On one helix of this target, a phenylalanine offers its flat aromatic ring to the binder, with glutamine and leucine neighbors close by. The target is a type-2 ice-structuring protein-like protein from Percomorphaceae, a group of spiny-finned fishes; proteins of the type-2 family bind ice crystals and hold back their growth. Every structure and every binding outcome described here comes from a prediction model, and none was measured in a laboratory.

Target sequence: MLSVSLLVCALLALSNAQSDDNISANETIIAPIGVEPIVKLAGTNCPLNWVLYQGRCFLFVPTQMHWAKAQENCLKQKGTLASIHNLDEYQFIQQLTTAEHLQTWVGGSDCQEEGLWFWIDSTHYDYNLWCPGQPDNSLDQCCLQINTGGGKCWDDVPCKSLNPSICVMPAN

The binder is a minibinder of 71 residues, built mainly from two helices.

Starting binder sequence: NKMTEEEKKEELEILRLALHMNQVALKMTNKSLAEALKNGSSKEKIKTIRTDIITIFEAIIEIKILIKELQ

This is the structural model for those sequences.
């Protein structure tokens, strides 16, 4: 209630004070369409602490966990460990993992059958950025870690390793 | 009732992380807009990107307000 009122005031003040390249669109949108207020509850499209990017909501979880616990944590928040489908998306996700690009869990695994990779969110496994020589045939290394080494590439690592994680959910 | 100092500290950490993530998204979505305009993308695609920019900007403003309220 109070935070909604503050958001409305901040948006109106910014619209009036902002002298940007879209000033005519801003004035037109606000003036003629007063039918629906621009005030929405926090987390429009995404929950408040999640961030919208290209139709999906993302969350960086800095707490270090095993892969399965990271997935359980994402599920409790109505998401899954993230899938990655192109370079632009990977670069965005890397930026979420702090300025240091911390080694981080995402939702890929080949634990069911070596060499056959799946995203836990059931999207098509259609992109990768494996480190040179990866993935290898090491036992117990079937969980996907991003930001490995100097190349900040992908590695299959033991699922019991402790890493922060990226969660994803569809945007509204 | 009033939050403890430890609860405030934890909430500020969450909000600062959310602020960082939205600032990254804003930067990269602005880059997507510039590329779409340069490439002559459809009006529908450009409108979607502009709407996303507004949504992310609104989230940034709300988060900044919440951070100020807790400090």
């Amino acid at each position: 209630m109070l935070s909604v009122s503050l958001l409305v005031c901040a948006l109106l003040a910014l619209s009036n004070a902002q002298s940007d390249d879209n000033i005519s669109a801003n004035e037109t949108i606000i003036a003629p369409i007063g039918v629906e207020p621009i005030v929405k509850l926090a987390g429009t499209n995404c929950p408040l602490n999640w961030v919208l990017y290209q139709g999906r909501c993302f969350l960086f979880v800095p707490t270090q966990m095993h892969w399965a616990k990271a997935q359980e944590n994402c599920l409790k928040q109505k998401g899954t460990l993230a899938s990655i489908h192109n370079l632009d998306e990977y670069q965005f996700i890397q930026q979420l993992t702090t300025a240091e690009h911390l080694q981080t869990w995402v939702g890929g695994s080949d634990c069911q059958e070596e060499g056959l990779w799946f995203w836990i969110d059931s999207t098509h496994y259609d992109y990768n950025l494996w480190c040179p020589g990866q993935p290898d045939n090491s036992l117990d290394q079937c969980c996907l870690q991003i930001n490995t080494g100097g190349g900040k590439c992908w590695d299959d690592v033991p699922c019991k390793s402790l890493n922060p994680s990226i969660c994803v959910m569809p945007a509204n | 009732n009033k939050m403890t100092e430890e609860e405030k500290k934890e909430e500020l950490e969450i909000l600062r992380l959310a602020l960082h993530m939205n600032q990254v998204a804003l930067k990269m979505t602005n880059k997507s807009l510039a590329e779409a305009l340069k490439n002559g993308s459809s009006k529908e695609k450009i409108k979607t990107i502009r709407t996303d920019i507004i949504t992310i900007f609104e989230a940034i403003i709300e988060i900044k307000i919440l951070i100020k309220e807790l400090q």

The phenylalanine is the target's Phe92. In the modeled complex, the binder's first helix covers it with Val24, Ala25 and Met28. Val24 also reaches the target's Gln95 and Leu96, while Met28 reaches Tyr53 and Gln91. Further along the same helix, Met21 lies against the target's Val51, Leu59, Phe60 and Leu96, Leu17 meets Phe60 and Pro62, and His20 uses its side chain to hydrogen-bond to the backbone of Gln95. The binder's second helix touches less: Asp52 and Thr55 contact the target's Leu52, and Thr55 also contacts Asn45. One feature looks awkward from the outset, since the binder's Glu35 sits near the target's Asp88, and both are negatively charged. This starting design is the first baseline.

The first step combines V24F, M28F and E62Q. Val24 and Met28 both cover the target's Phe92, as described above, while Glu62, on the second helix, only grazes the target's Leu48. The modeled complex suggests that the three edits together, versus the baseline, greatly loosen binding to the target. The model no longer settles on a reliable placement for the binder, so there are no new contacts to read. Two large, rigid rings may be hard to fit where a smaller and a more flexible side chain sat, but the edits came together and none can be singled out. The baseline stays.

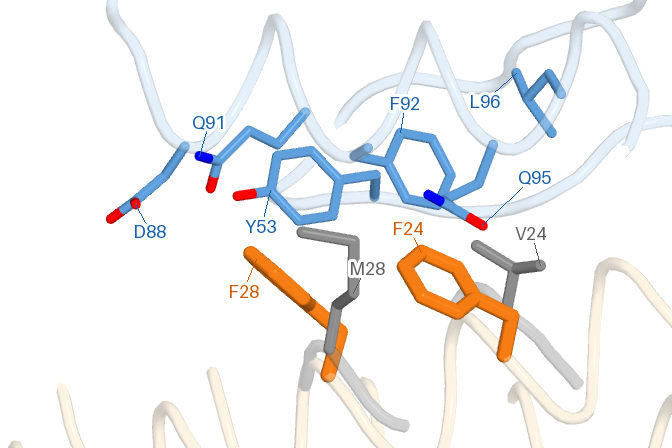
Close-up of V24F and M28F near the target's Tyr53, Asp88, Gln91, Phe92, Gln95 and Leu96, with the old side chains in gray, the new ones in orange and the target's residues in blue. The close-ups each come from a single predicted structure, whose polar contacts are dashed; the discussion ignores those that don't recur across predictions.

The next step joins S32P, E58Q and L66F. Ser32, late in the first helix, brushes the target's Tyr53 and Gln54; Glu58 has no lasting contact; Leu66 lightly meets Leu48. The grip of the variant with S32P, E58Q and L66F on the target is predicted to be far looser than before. Again the model finds no trustworthy placement. Proline cannot supply the backbone hydrogen bond that a helix normally uses, so S32P may contribute, though the trio does not isolate it. The baseline is unchanged.

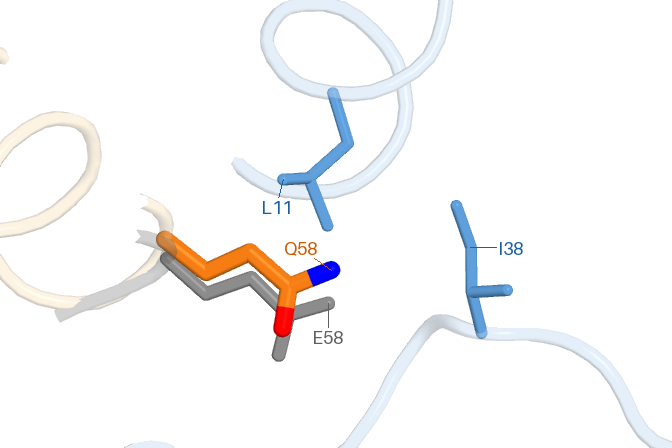
Close-up of E58Q, with the variant laid onto the earlier design's pose, near the target's Leu11 and Ile38.

E62R comes alone. Glu62 makes only a slight contact with the target's Leu48. The binder bearing E62R is predicted to engage the target less tightly than the baseline does. The binder moves in the model, and Arg62 finds no lasting partner on the target. Arginine is longer and reverses the charge, which probably suits this largely nonpolar patch no better than glutamate does. Glu62 is kept.

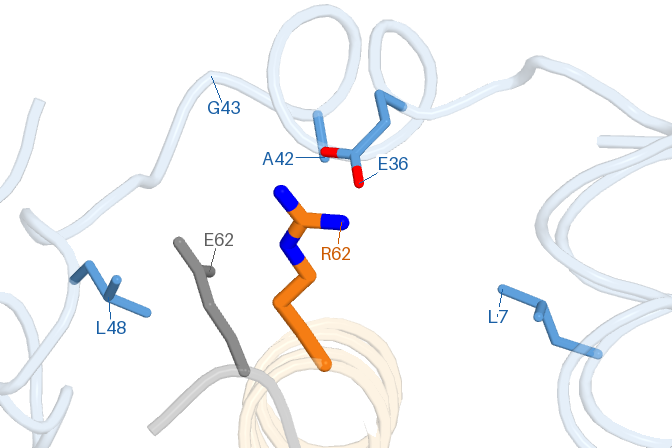
Close-up of E62R near the target's Leu7, Glu36, Ala42, Gly43 and Leu48.

M21F changes a central residue of the first helix, the methionine that lies against the target's Val51, Leu59, Phe60 and Leu96. If the baseline is edited by M21F, it is predicted to bind the target much less strongly. Phe21 keeps Phe60 and Leu96 but loses Val51 and Leu59. The binder shifts, and elsewhere Leu17 lets go of Phe60 and Pro62 while Val24 lets go of Phe92; new contacts from Ile56 to Leu52 and from Leu66 to Leu48 do not make up for this. A stiff ring probably cannot follow this surface as flexible methionine does. Met21 remains in the baseline.

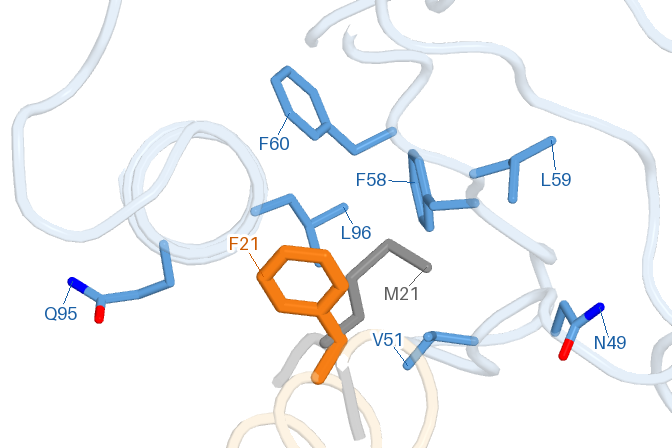
Close-up of M21F near the target's Asn49, Val51, Phe58, Leu59, Phe60, Gln95 and Leu96.

T29W falls one position after Met28. Thr29 has only a light contact with the target's Tyr53. Versus the baseline, the T29W variant is probably a much weaker binder, according to the model. No dependable placement emerges. Tryptophan is far bulkier than threonine and lacks its hydroxyl group; either difference could matter, and the contacts cannot say which. Thr29 stays.

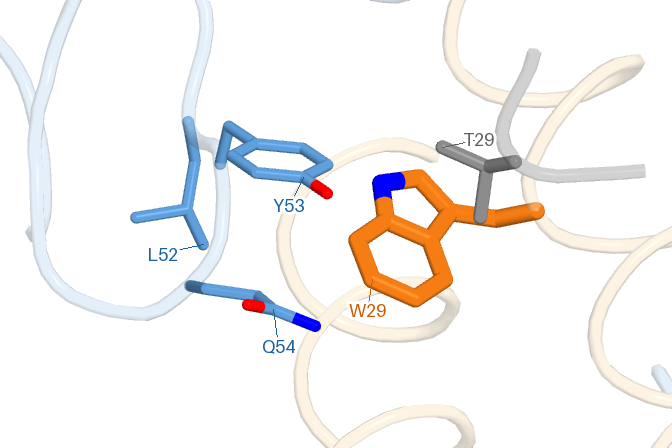
Close-up of T29W near the target's Leu52, Tyr53 and Gln54.

M28T acts on the methionine that spans the target's Tyr53, Gln91 and Phe92. The modeled complex suggests that M28T, versus the baseline, greatly loosens binding to the target. The binder's placement becomes unreliable. Threonine is shorter and more polar, so it probably cannot cover the two aromatic residues as methionine does. Met28 is retained.

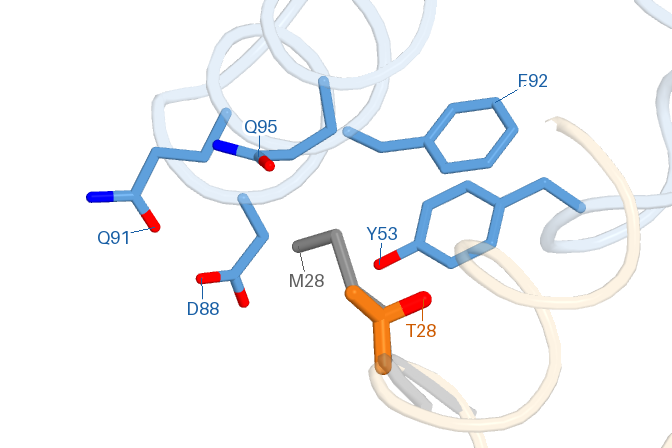
Close-up of M28T, with the variant laid onto the earlier design's pose, near the target's Tyr53, Asp88, Gln91, Phe92 and Gln95.

F57L is on the second helix, where Phe57 has no lasting contact with the target. The F57L variant's grip on the target is predicted to be tighter than before. The binder shifts, yet Leu57 has no lasting contact of its own, so the contacts do not explain the gain. A smaller side chain may simply let the binder settle differently. F57L is carried forward into the baseline.

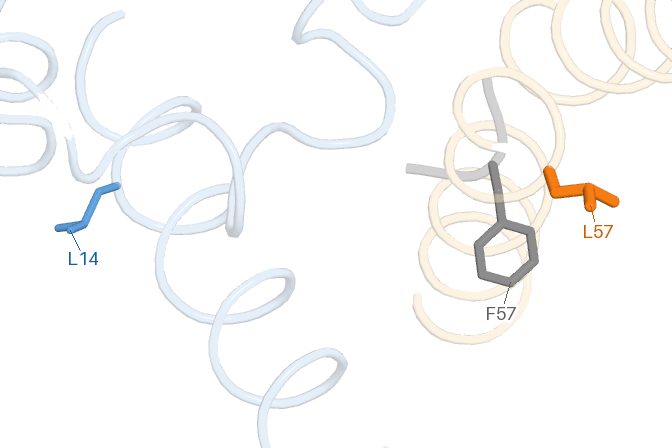
Close-up of F57L near the target's Leu14.

D52M replaces an aspartate on the second helix that rests against the target's Leu52. The binder bearing D52M is predicted to engage the target far less tightly than the baseline does. Met52 still meets Leu52 and adds Gln54, but the whole binder moves. On paper, a greasy side chain beside a leucine should help, so the local contacts do not account for this result. Asp52 stays in the baseline.

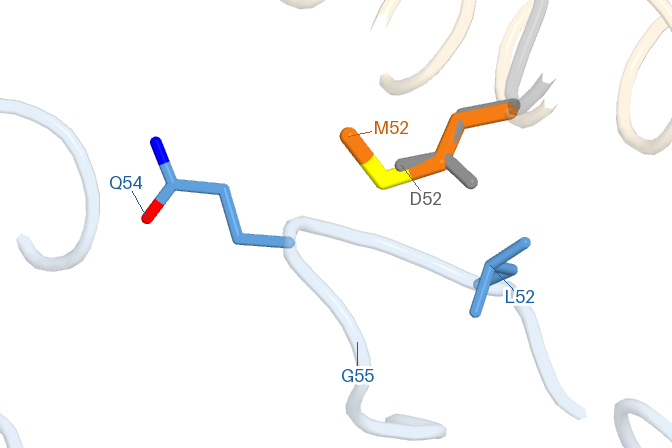
Close-up of D52M, with the old binder laid onto the new pose, near the target's Leu52, Gln54 and Gly55.

L15P, L17A and E58H come together. Leu15 skims the target's Asn49, Leu17 presses against Phe60 and Pro62, and Glu58 now grazes Leu41. If the baseline is edited by all three, it is predicted to bind the target much less strongly. Pro15 still skims Asn49, Ala17 loses its lasting contacts, His58 grazes Ser5 instead, and the binder shifts. Alanine is probably too short to replace leucine's nonpolar cover, but proline within a helix could also do harm, and the step does not separate them. None of the three is kept.

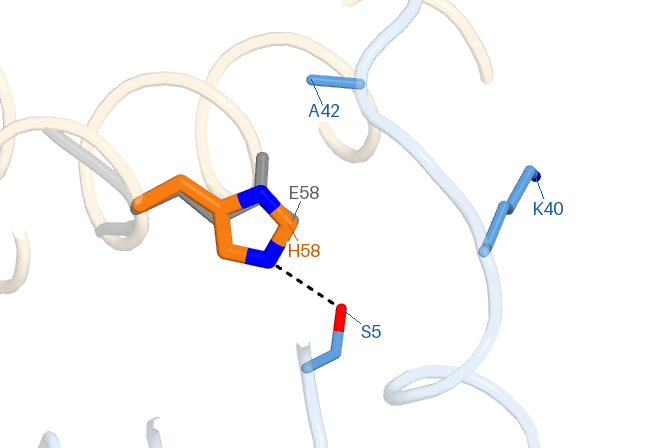
Close-up of E58H, with the old binder laid onto the new pose, near the target's Ser5, Lys40 and Ala42.

A25E alters the small residue that sits against the target's Phe92. Versus the baseline, the A25E variant is probably a much weaker binder, by the model's account. The model cannot place it reliably. Glutamate brings both length and negative charge to a spot facing an aromatic ring, which is a likely mismatch. Ala25 is kept.

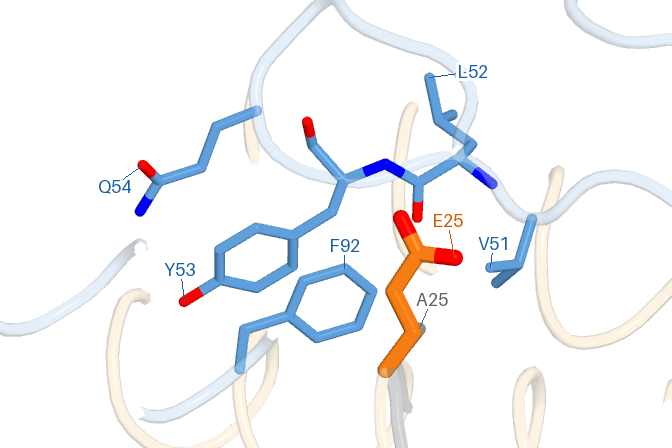
Close-up of A25E, with the variant laid onto the earlier design's pose, near the target's Val51, Leu52, Tyr53, Gln54 and Phe92.

T29V returns to the threonine with a light contact to the target's Tyr53. The modeled complex suggests that T29V, versus the baseline, greatly loosens binding to the target. Once more, no reliable placement appears. Valine is almost the same size as threonine, so bulk cannot be the whole story at this position; what valine and tryptophan share is the missing hydroxyl, which may matter. The baseline keeps Thr29.

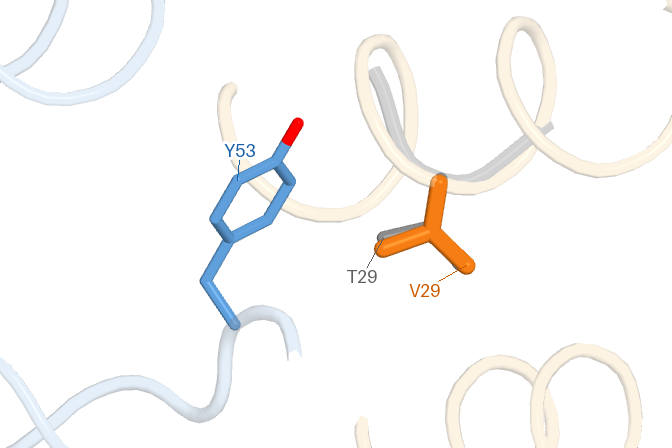
Close-up of T29V, with the variant laid onto the earlier design's pose, near the target's Tyr53.

Q23R, N39D and T55I are made together. Gln23 and Asn39 have no lasting contact with the target, while Thr55, on the second helix, meets Asn45 and Leu52. The grip of the variant with Q23R, N39D and T55I on the target is predicted to be tighter than before. The binder shifts; Arg23 and Asp39 still touch nothing for long, and Ile55 holds Leu52 but not Asn45. Isoleucine is more nonpolar than threonine and probably suits Leu52 better, though the gain belongs to the set. All three edits join the baseline.

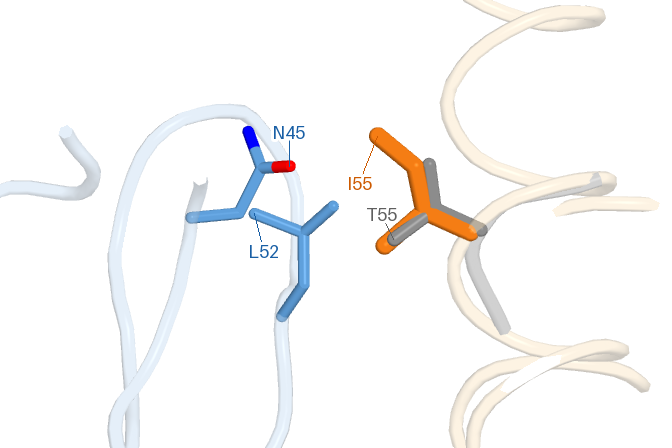
Close-up of T55I, with the old binder laid onto the new pose, near the target's Asn45 and Leu52.

H20Y, I56W and E58N form the next set. His20 hydrogen-bonds through its side chain to the backbone of the target's Gln95, Ile56 lightly meets Leu52, and Glu58 has no lasting contact. The binder bearing H20Y, I56W and E58N is predicted to engage the target far less tightly than the baseline does. Its placement is unreliable. Tyrosine and tryptophan are both larger than the residues they replace, so crowding is plausible, but no single edit can be blamed. The baseline is unchanged.

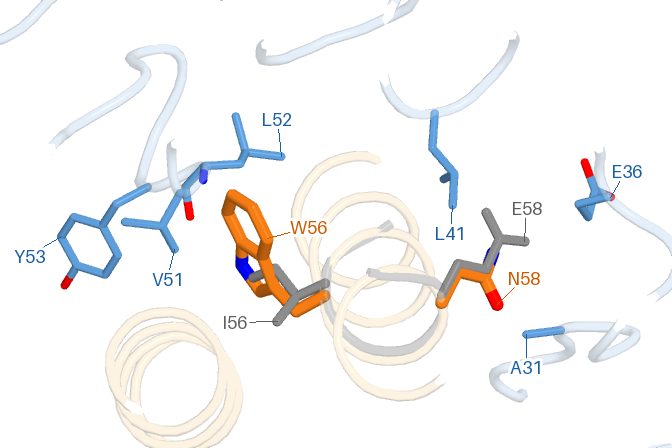
Close-up of I56W and E58N, with the variant laid onto the earlier design's pose, near the target's Ala31, Glu36, Leu41, Val51, Leu52 and Tyr53.

A25P again changes the alanine against the target's Phe92. If the baseline is edited by A25P, it is predicted to bind the target much less strongly. The model offers no firm placement. Proline inside a helix interrupts its regular backbone hydrogen bonding, which probably disturbs the very segment that covers Phe92. Ala25 stays.

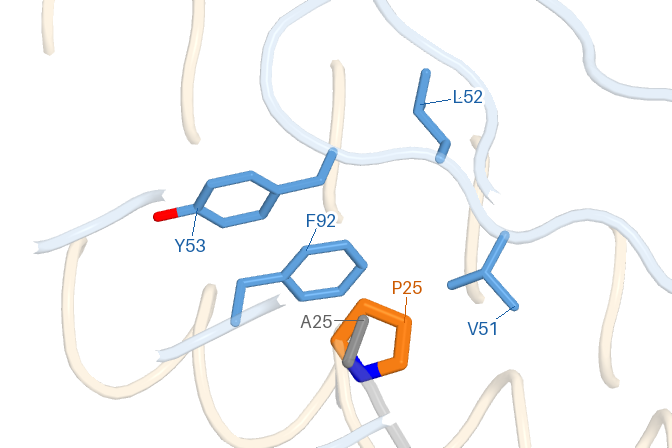
Close-up of A25P near the target's Val51, Leu52, Tyr53 and Phe92.

E58A shortens a second-helix glutamate that has no lasting contact with the target. Versus the baseline, the E58A variant is probably the stronger binder, the model indicates. Ala58 now lies against the target's Ile38, Leu41 and Ala42. The binder shifts, and Leu57 gains Leu11, Glu62 gains Ala42 and Ile63 gains Leu48. Removing a charge that faced nonpolar residues probably lets the second helix sit against them. E58A enters the baseline.

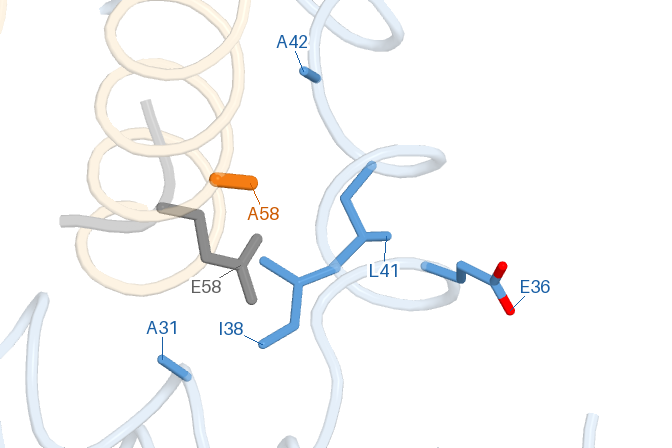
Close-up of E58A near the target's Ala31, Glu36, Ile38, Leu41 and Ala42.

K27R swaps one positively charged side chain for another on the first helix, where Lys27 lightly touches the target's Gln95. The modeled complex suggests that K27R, versus the baseline, does not noticeably change binding to the target. Arg27 does form a hydrogen bond to Gln95, but with the charge preserved, this extra bond probably adds little. Lys27 is kept.

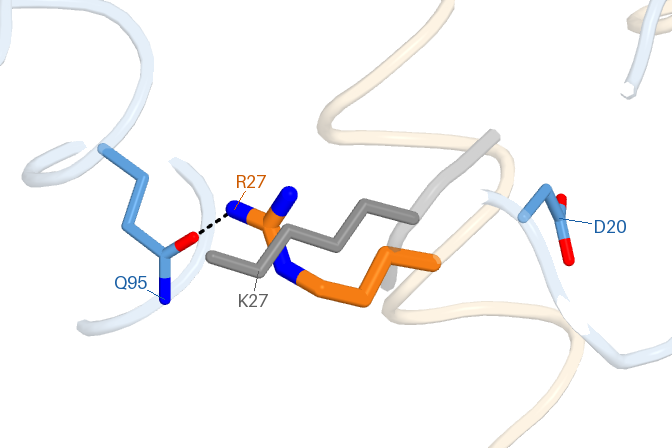
Close-up of K27R near the target's Asp20 and Gln95.

The best design overall is therefore the one reached with E58A. It carries Q23R, N39D, T55I, F57L and E58A, and it is predicted to bind far more strongly than the starting design, with an interface the model places confidently.

Final binder sequence: NKMTEEEKKEELEILRLALHMNRVALKMTNKSLAEALKDGSSKEKIKTIRTDIIIILAAIIEIKILIKELQ

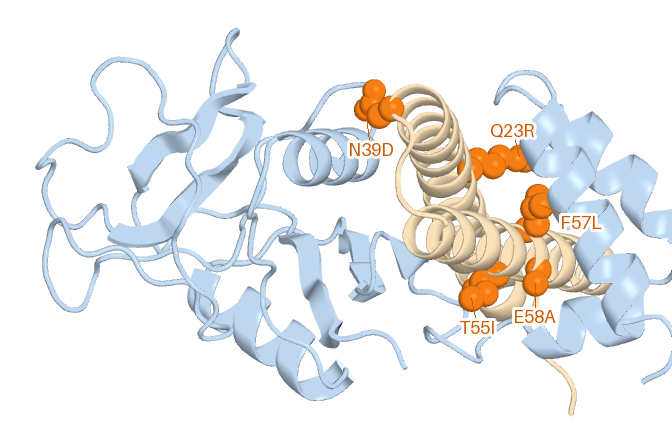
The whole final complex, with the target in pale blue, the binder in pale orange, and the side chains that differ from the start shown as orange spheres.

What this target wants from a binder, as far as the predictions go, is a first helix that fits closely over Phe92 and its surroundings. They favor flexible methionine at binder positions 21 and 28: phenylalanine at 21 and threonine at 28 each fare far worse alone. They favor small alanine at 25, where neither a charged residue nor proline is tolerated, and threonine at 29, where both valine and tryptophan fail despite its slight contact. Leu17, Val24 and His20 also look worth keeping for their contacts, but they were changed only alongside other residues, so their individual importance is unproven.

On the second helix, the predictions favor a small, uncharged residue at 58, facing the target's Ile38, Leu41 and Ala42. Glutamine, histidine and asparagine there appeared only in losing combinations, so they are not cleanly ruled out. Leucine at 57 is favored over phenylalanine. Isoleucine at 55 is promising beside Leu52, though its gain is shared with Q23R and N39D. Yet more nonpolar surface is not always better: Asp52 is favored over methionine, and Glu62 over arginine, even beside nonpolar target residues. Position 27 accepts either lysine or arginine.

The predictions advise against proline within the helices, most clearly at 25, and against bulky or charged replacements where the first helix meets Phe92. The binder's Glu35, close to the target's Asp88, was never edited, so whether relieving that like-charge pairing would help remains an open question.